The target is a glutamate ligase domain-containing protein from Marinobacter.

Target sequence: MAIAAARELGAGDEAIKAGLAALKPVKGRLQMMVLTPKLTVIDDSYNANPASMKAALDVLAARPASRVVVLGAMAELGQDSLALHREVGEFARARGIERLIAVGPGCEGYVEGFGDAAEVCASHDDAVRRLFEGPAESQTVLVKGSRSSAMDRVVEGIQEKVGNACCSG

Starting minibinder: NLISFDEFLNKLGKAYLKELAKVREEYADEDNEEELELAELHLFYQFKHIAVKYMNKLNGGKPVDLEEEAEIQKRFRKRIKKVAKAQ

Backbone model:
């Protein structure tokens, strides 16, 4: 009895509750690392879902050009997985992100949504190598994906590559 | 029942300020200013997308376009300021 009345009165509250349930809690890990004067990494690699992915892409898009996103697949999305990945890729393109690097299996939707300019890598090491190829321009790199895509390996690889170049002398 | 977008933004702004306070408490550390700024910005965009999703629902499922989304973002920033001053 009381439950039904509370739900009816809280229609807007239900939408807010649903949105909050999709949020990463404050305990989630988000780090910005200035690795060189020309390379900033936003490490958001612990986990991903469609809502957190769009928010992270908005954060990236607010940074100065050039903006690069390195994505592993989202997990546990069920039947809608391809469509949800496509939506993320489309979102990144619409926000003017200059490069999307898709890493590992399950990223077909990102490529479909972002378009022909999307770069596909089979491994974390390949993604790190690909990121460092090309002109040395200032860039901010967002790294994100599901826990099972282990995108923290990309962050570690970037740090190692910068550290080796910096400290090899 | 759906409430008006203005009423929704008011409720959402109150919820945002509550969550912002939690983020600020979590990051109460002298050496994390850039991380706090990033966390606050990320939280803001998560809430903006809640607002966009609600507007889509008010539009019968029709997605807002980029111009409408930018307007929602601007309205939400103003609502947050208004709610904060009323506290």
């Amino acid at each position: 009895m009381a439950i039904a009345a509370a739900r009816e009165l809280g229609a807007g509250d239900e939408a807010i509750k649903a949105g909050l349930a999709a949020l990463k809690p404050v305990k989630g890990r988000l780090q910005m690392m200035v690795l060189t004067p020309k390379l900033t990494v936003i490490d958001d690699s612990y986990n991903a879902n469609p809502a957190s992915m769009k928010a992270a892409l908005d954060v990236l898009a607010a940074r100065p050009a050039s903006r690069v996103v390195v994505l592993g697949a989202m997990a546990e999305l069920g039947q809608d997985s391809l469509a949800l990945h496509r939506e993320v890729g489309e979102f990144a393109r619409a926000r003017g992100i200059e490069r999307l690097i898709a890493v590992g299996p399950g990223c077909e939707g990102y490529v479909e949504g972002f378009g022909d300019a999307a770069e596909v890598c089979a491994s974390h090491d390949d993604a790190v190598r690909r990121l460092f190829e090309g002109p040395a321009e200032s860039q901010t790199v967002l790294v994100k994906g599901s826990r099972s895509s282990a995108m923290d390996r990309v962050v570690e690889g970037i740090q190692e590559k910068v550290g080796n170049a910096c400290c090899s002398g | 029942n759906l409430i008006s977008f203005d009423e929704f933004l008011n409720k959402l702004g109150k919820a945002y300020l509550k969550e912002l306070a939690k983020v600020r408490e979590e990051y109460a550390d002298e050496d994390n200013e850039e991380e706090l700024e990033l966390a606050e910005l990320h939280l803001f965009y998560q809430f903006k997308h809640i607002a966009v999703k609600y507007m889509n629902k008010l539009n019968g499922g029709k997605p807002v376009d980029l111009e409408e989304e930018a307007e929602i973002q601007k309205r939400f920033r103003k609502r947050i300021k208004k709610v904060a001053k009323a506290q």

Every structure and binding outcome here is a computed prediction, and none is measured.

The first candidate carries the replacements E19R and F47R. Binder Glu19 only grazes target Leu20, while Phe47 rests against target Leu20 and Leu23. The variant is predicted to be strongly affinity-lowering, so the starting design remains the incumbent. No reliable complex emerges, plausibly because charged arginines suit this leucine patch poorly.

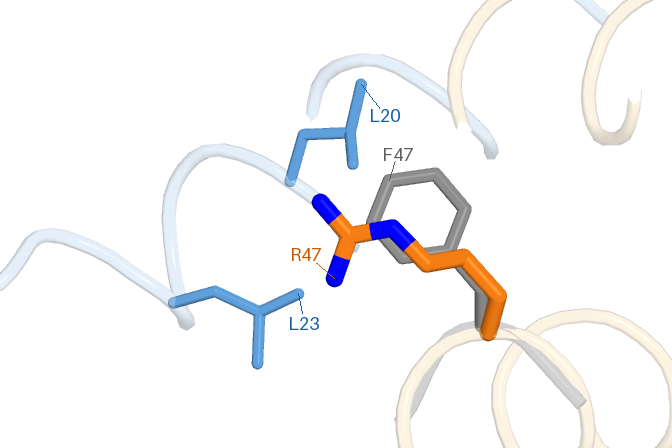
F47R beside target Leu20 and Leu23, with the old side chain gray, the new one orange and target residues blue. Here and below, any dashes link polar atoms that lie close in one sampled model; the text counts only contacts that most of the models share.

Next come E26Y and H42W. Binder Glu26 touches target Val26, and His42 meets target Leu30, Ala55 and Val59. This variant loses predicted affinity. Tyr26 moves to target Lys27, while Trp42 keeps target Leu30 but trades the other partners for Leu23, suggesting that the larger ring cannot sit where histidine does.

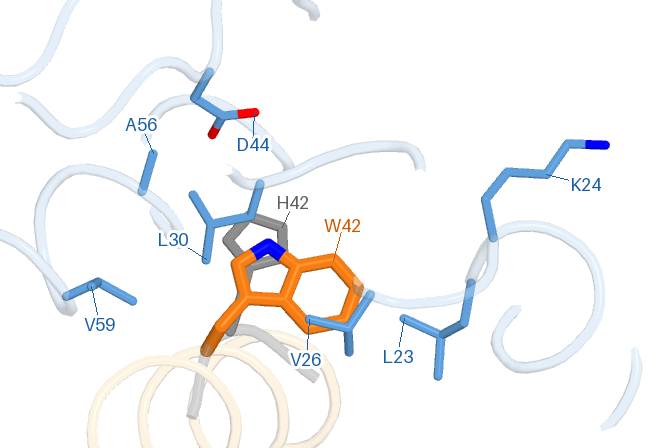
H42W among target Leu23, Leu30 and Val59.

E34D and L66R alter binder residues that touch target Met32 and Ala94, respectively. On a quick pass, the pair seems to hurt modelled binding. Asp34 still reaches target Met32, but Arg66 only brushes target Ala94, so a weakened nonpolar contact may be the cost.

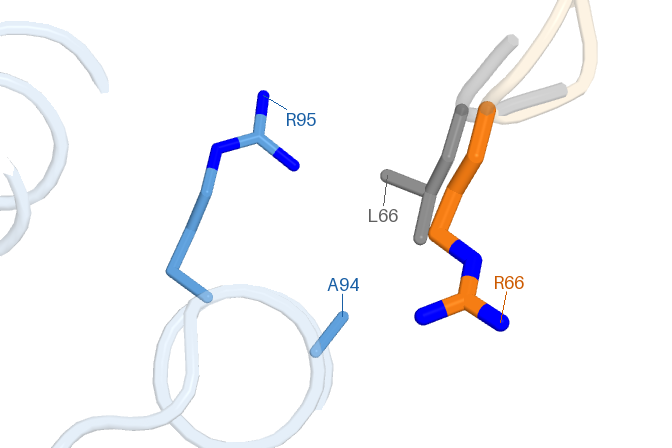
L66R near target Ala94 and Arg95.

E26G and L66F replace the side chains lying against target Val26 and Ala94. The prediction classes this candidate as affinity-lowering. Gly26 makes a backbone hydrogen bond to target Lys27, and Phe66 retains target Ala94. The contacts leave the loss unexplained, although glycine may loosen the binder's first helix.

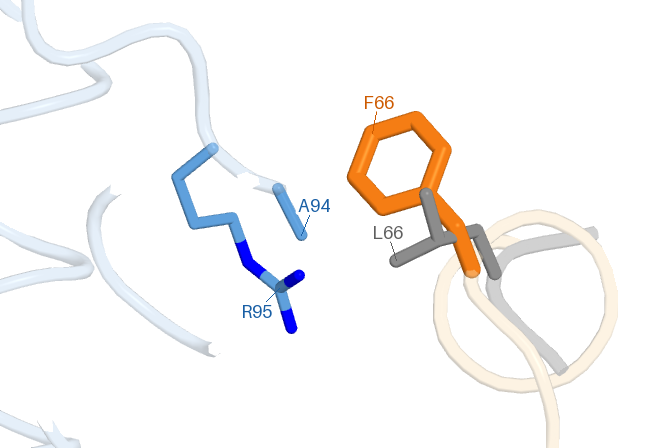
L66F beside target Ala94 and Arg95.

E34K and L38F both fall in the second helix, where Glu34 touches target Met32 and Leu38 nestles among target Leu30, Met32, Ile42 and Val59. The variant is expected to lose affinity. Phe38 gives up target Met32, though binder Gln46 gains a hydrogen bond to the backbone of target Lys24. A flat ring may fit this cluster less well than leucine.

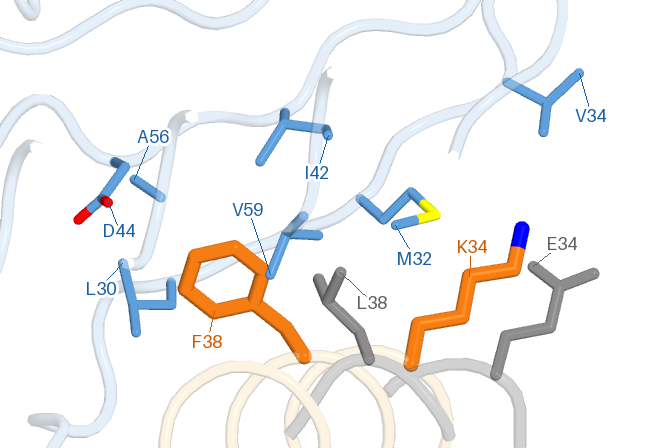
L38F and E34K with target Leu30, Met32, Ile42 and Val59.

A15Y and L38D change an alanine that skims target Ile16 and that same cluster-bound leucine. At first look, predicted binding suffers greatly. The binder finds no dependable placement, probably because burying aspartate among hydrophobic side chains is costly, though the bulky tyrosine could contribute.

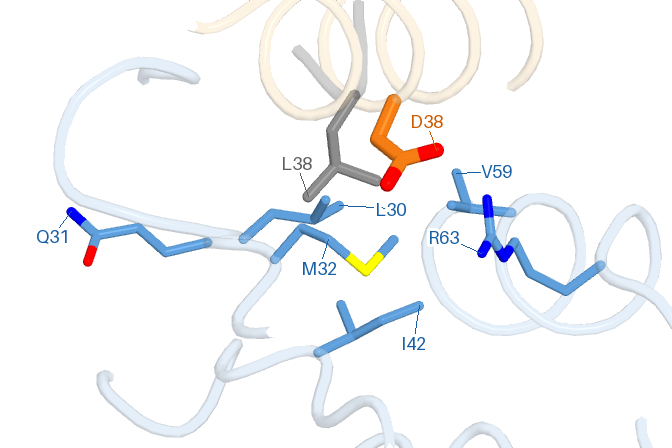
L38D with target Leu30, Met32, Ile42 and Val59.

In the I3M and Y45W candidate, the original Ile3 touches target Gly12, and Tyr45 lies across target Ala55, Asp58 and Val59. The pair is computed to be sharply affinity-lowering. Met3 keeps its partner, but binder Trp45 and His42 lose target Val59, and Leu38 loses target Leu30 and Ile42. Despite new contacts along the first helix, tryptophan may be wedging the second away.

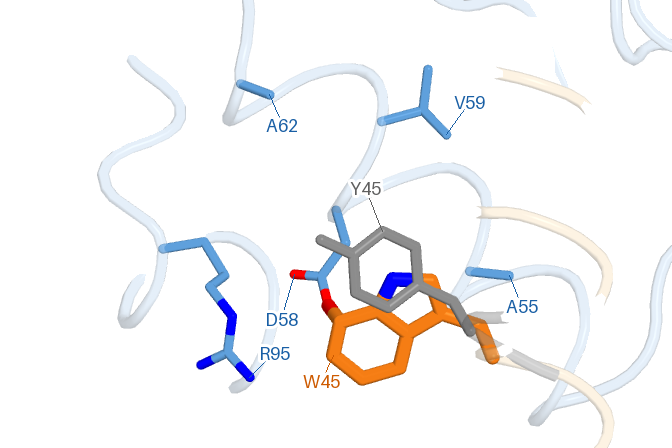
Y45W against target Ala55, Asp58 and Val59.

Y45H and K48N replace that tyrosine and a lysine that forms a salt bridge with target Asp58, near target Arg95. The binder loses modelled affinity. His45 misses target Val59, and Asn48 has no lasting partner. New first-helix contacts apparently cannot repay the lost nonpolar contact and charge pair.

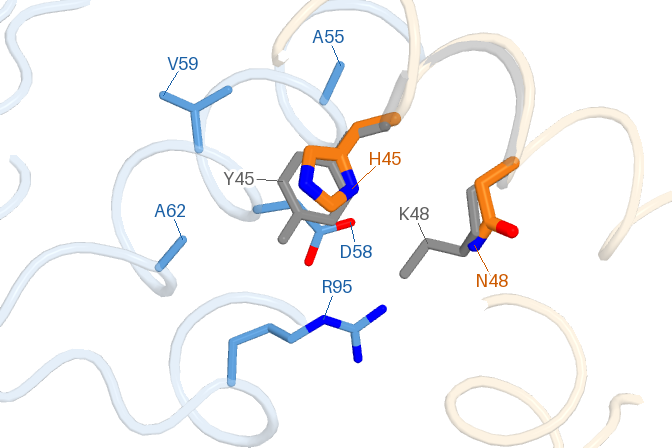
Y45H and K48N near target Ala55, Asp58, Val59 and Arg95.

F8D and V23M sit in the first helix, where Phe8 covers target Gly12, Ala15 and Ile16, and Val23 has no regular partner. A quick reading of the prediction suggests weaker binding. The binder shifts, and Asp8, still touching target Ile16, lies near target Asp13. Charge repulsion and reduced hydrophobic cover are likely causes.

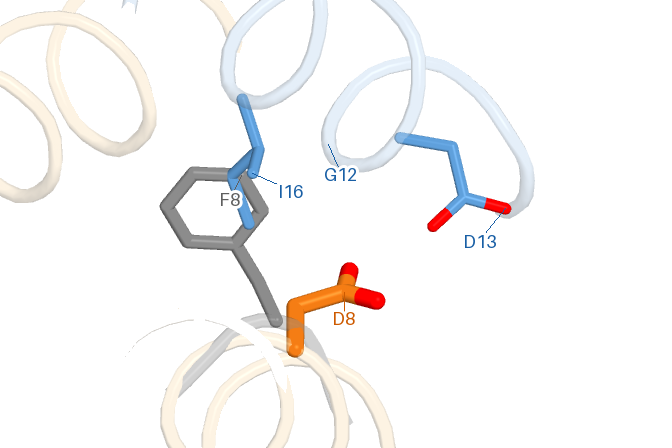
F8D near target Gly12, Asp13 and Ile16, with the old binder overlaid on the new pose.

F8K and L38F revisit the binder's contacts around target Ile16 and Leu30. This variant is predicted to be affinity-lowering. Lys8 forms a salt bridge with target Asp13 and Phe38 keeps leucine's partners, but the binder shifts, pulling its Ile3, Leu41 and Tyr54 off the target. Even a complementary charge seems a poor substitute for the ring at position 8, though Phe38 may share the blame.

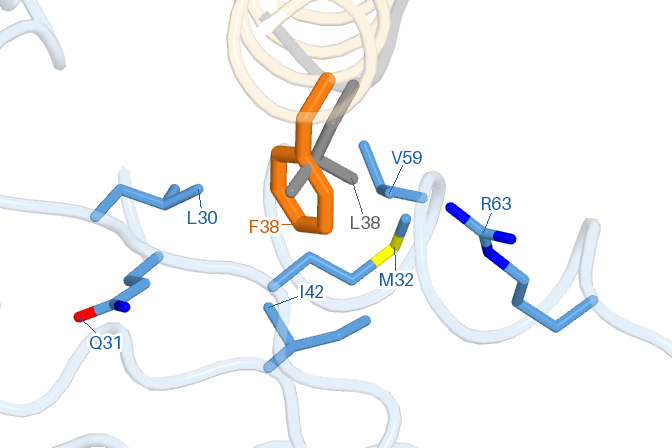
L38F among target Leu30, Met32, Ile42 and Val59.

Y45F removes the hydroxyl from the ring over target Ala55, Asp58 and Val59, while E69D shortens an acid that pairs with target Arg95 but lies near Asp58. The variant gains predicted affinity and becomes the incumbent. Phe45 keeps the ring's contacts, and Asp69 keeps the salt bridge while standing clear of target Asp58 in this model. Easier burial of the ring, reduced repulsion or both could explain the gain.

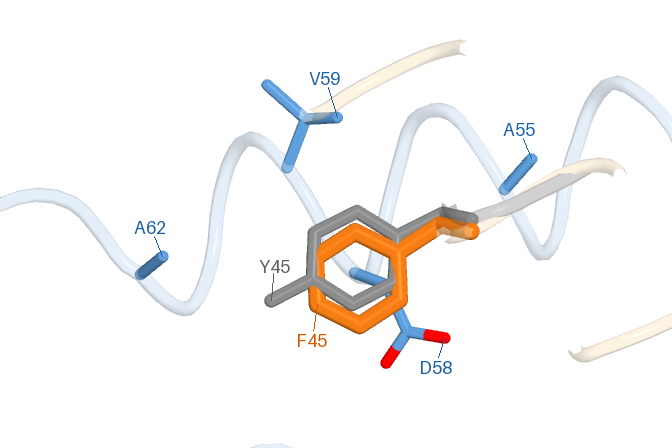
Y45F over target Ala55, Asp58 and Val59.

On this background, L12I and L38K replace leucines touching target Ile16 and target Leu30 and Met32, respectively. On a quick pass, modelled binding seems badly hurt. Ile12 holds its contact and Lys38 hydrogen-bonds to the backbone of target Arg29 and Leu30, but binder Leu41 loses target Val59 and Phe45 loses target Ala55. The new bonds probably cannot offset placing a charge on a hydrophobic surface.

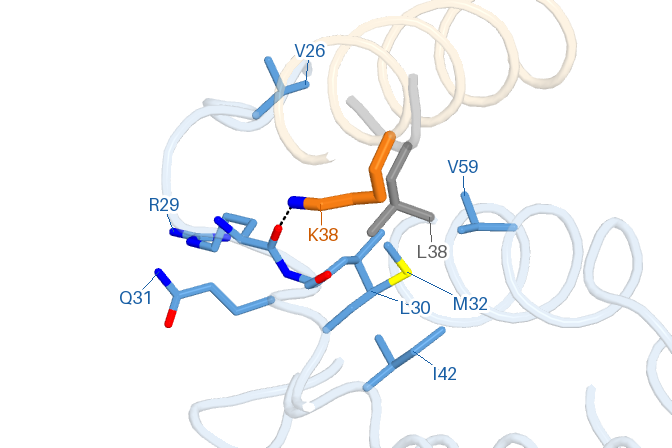
L38K beside target Arg29, Leu30 and Met32.

H42I and H49D replace two binder histidines. His42 touches target Leu30 and Val59, while His49 meets target Lys54, Ala55 and Phe91 and hydrogen-bonds to Asp58. The prediction marks the pair as strongly affinity-lowering. Ile42 exchanges target Val59 for Val26, and Asp49 makes no sustained contact, perhaps because it is too short to reach across.

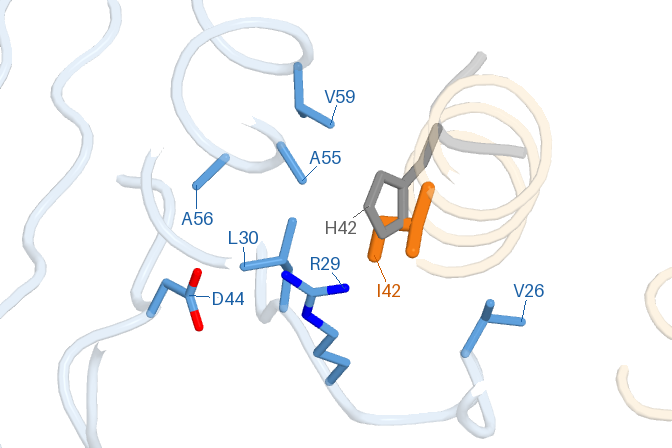
H42I among target Val26, Leu30 and Val59.

E35Q and H49E change a glutamate with no stable partner and the histidine bonded to target Asp58. The binder is expected to gain affinity, and both replacements are carried forward. Gln35 hydrogen-bonds to the backbone of target Leu30 and Met32. Glu49 lies against target Ala51 and Lys54, although close to the like charge of Asp58. The new hydrogen bonds may drive the gain, with glutamate reaching a surface that aspartate cannot, but neither replacement is tested alone.

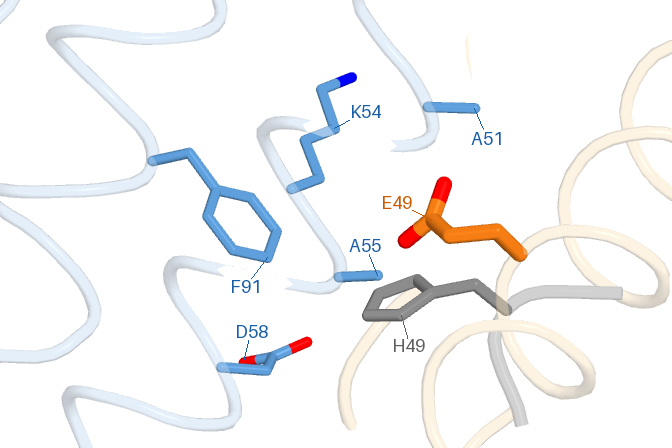
H49E near target Ala51, Lys54 and Asp58.

L43T and A70E follow. In the incumbent, Leu43 touches target Val26, and Ala70 has no consistent contact. At first look, the pair seems to help predicted binding, making this the new incumbent. Thr43 lets go of the target, while Glu70 forms a salt bridge with target Arg95 and binder Glu19 gains one with target Lys24. These charge pairs plausibly outweigh the lost nonpolar contact.

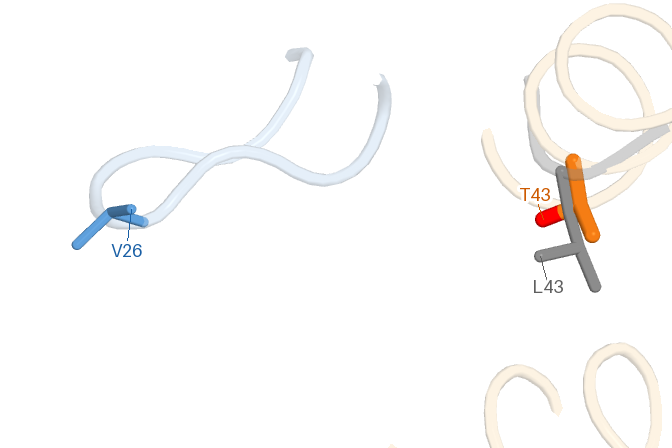
L43T beside target Val26.

Y27E and E49M replace a tyrosine resting on target Arg29 and the glutamate against target Ala51, Lys54 and Ala55. This candidate is computed to be severely affinity-lowering. Glu27 disengages, Met49 only skims target Leu23 and Ala51, and the binder shifts, losing its hold on target Ala15. Both original residues may help set its orientation.

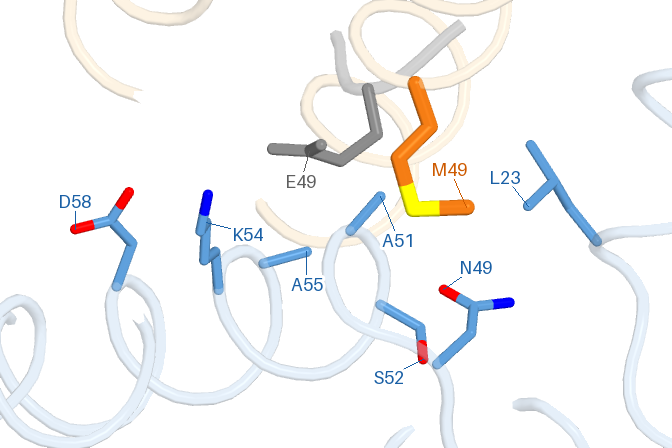
E49M with target Leu23, Ala51, Lys54 and Ala55.

Q46V and K48Q change a glutamine hydrogen-bonded to the backbone of target Leu23 and the lysine paired with target Asp58. The variant loses a great deal of predicted affinity, and its bound arrangement is uncertain. Valine's side chain cannot make the hydrogen bond, nor glutamine the salt bridge, so either loss could be responsible.

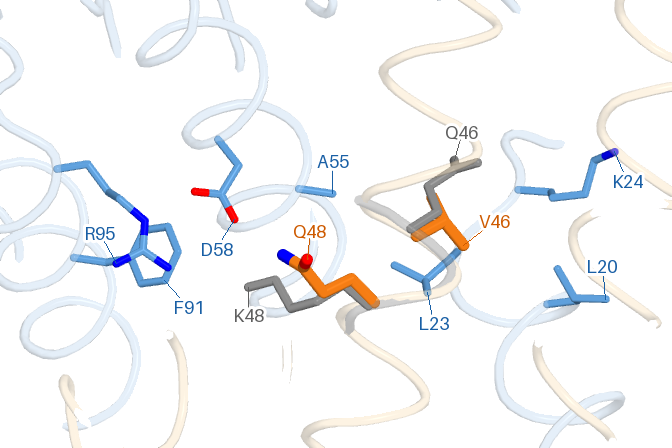
Q46V and K48Q near target Leu23, Asp58 and Arg95, with the variant overlaid on the earlier design's pose.

E34R and L66M alter the glutamate on target Met32 and the leucine on target Phe91 and Ala94. A quick reading of the model suggests much weaker binding. Arg34 keeps its partner, while Met66 trades target Phe91 for Arg95. The lost aromatic contact or the charge reversal may matter, but these modest contact changes do not explain so large a drop.

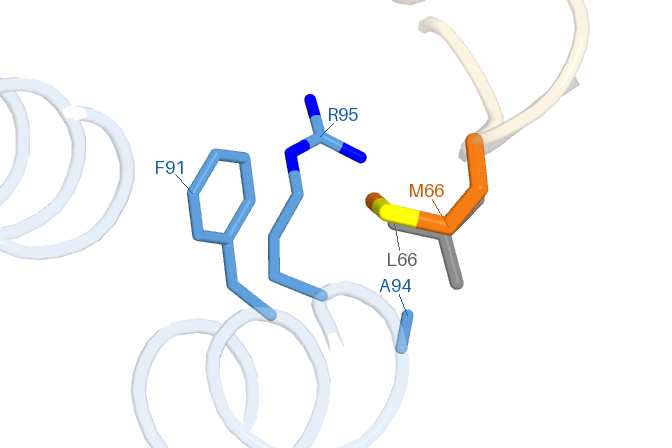
L66M beside target Phe91, Ala94 and Arg95.

The best design carries E35Q, L43T, Y45F, H49E, E69D and A70E. It is predicted to bind far better than the start, with a confidently modelled interface.

Final sequence: NLISFDEFLNKLGKAYLKELAKVREEYADEDNEEQLELAELHTFFQFKEIAVKYMNKLNGGKPVDLEEDEEIQKRFRKRIKKVAKAQ

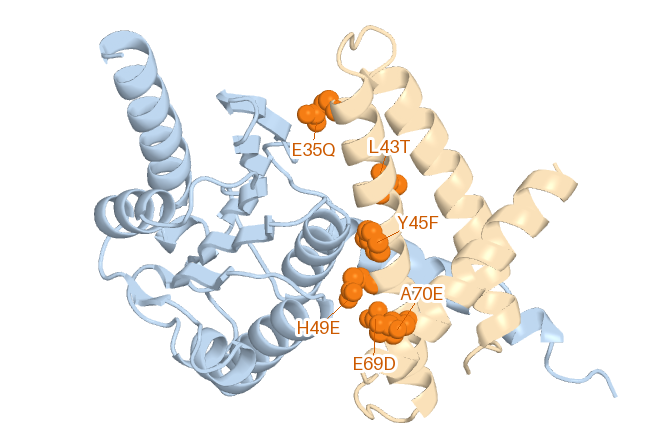
The whole final complex, with the target pale blue, the binder pale orange and side chains that differ from the start as orange spheres.

The predictions favor a binder whose second helix lays well-fitted side chains along the target's hydrophobic surface, although paired replacements make each positional preference an inference. Leu38 suits the cluster of target Leu30, Met32, Ile42 and Val59. His42 and Phe45 offer moderately sized rings to target Val59, and Phe47 covers target Leu20. From the flanking helices, Phe8 suits the patch around target Ile16, and Leu66 suits target Phe91 and Ala94.

Around this core, the predictions favor polar residues with definite partners: Gln35 and Gln46 bonding to the target's backbone, Lys48 pairing with target Asp58, Glu49 reaching target Lys54, and the acids Asp69 and Glu70 facing target Arg95. They disfavor charge at binder positions 8, 38 and 47, phenylalanine at 38, tryptophan at 42 or 45, aspartate or methionine at 49, and the tested departures from Glu26, Glu34 and Leu66. An added hydrogen bond or salt bridge appears to help predicted affinity chiefly when the main hydrophobic contacts stay in place.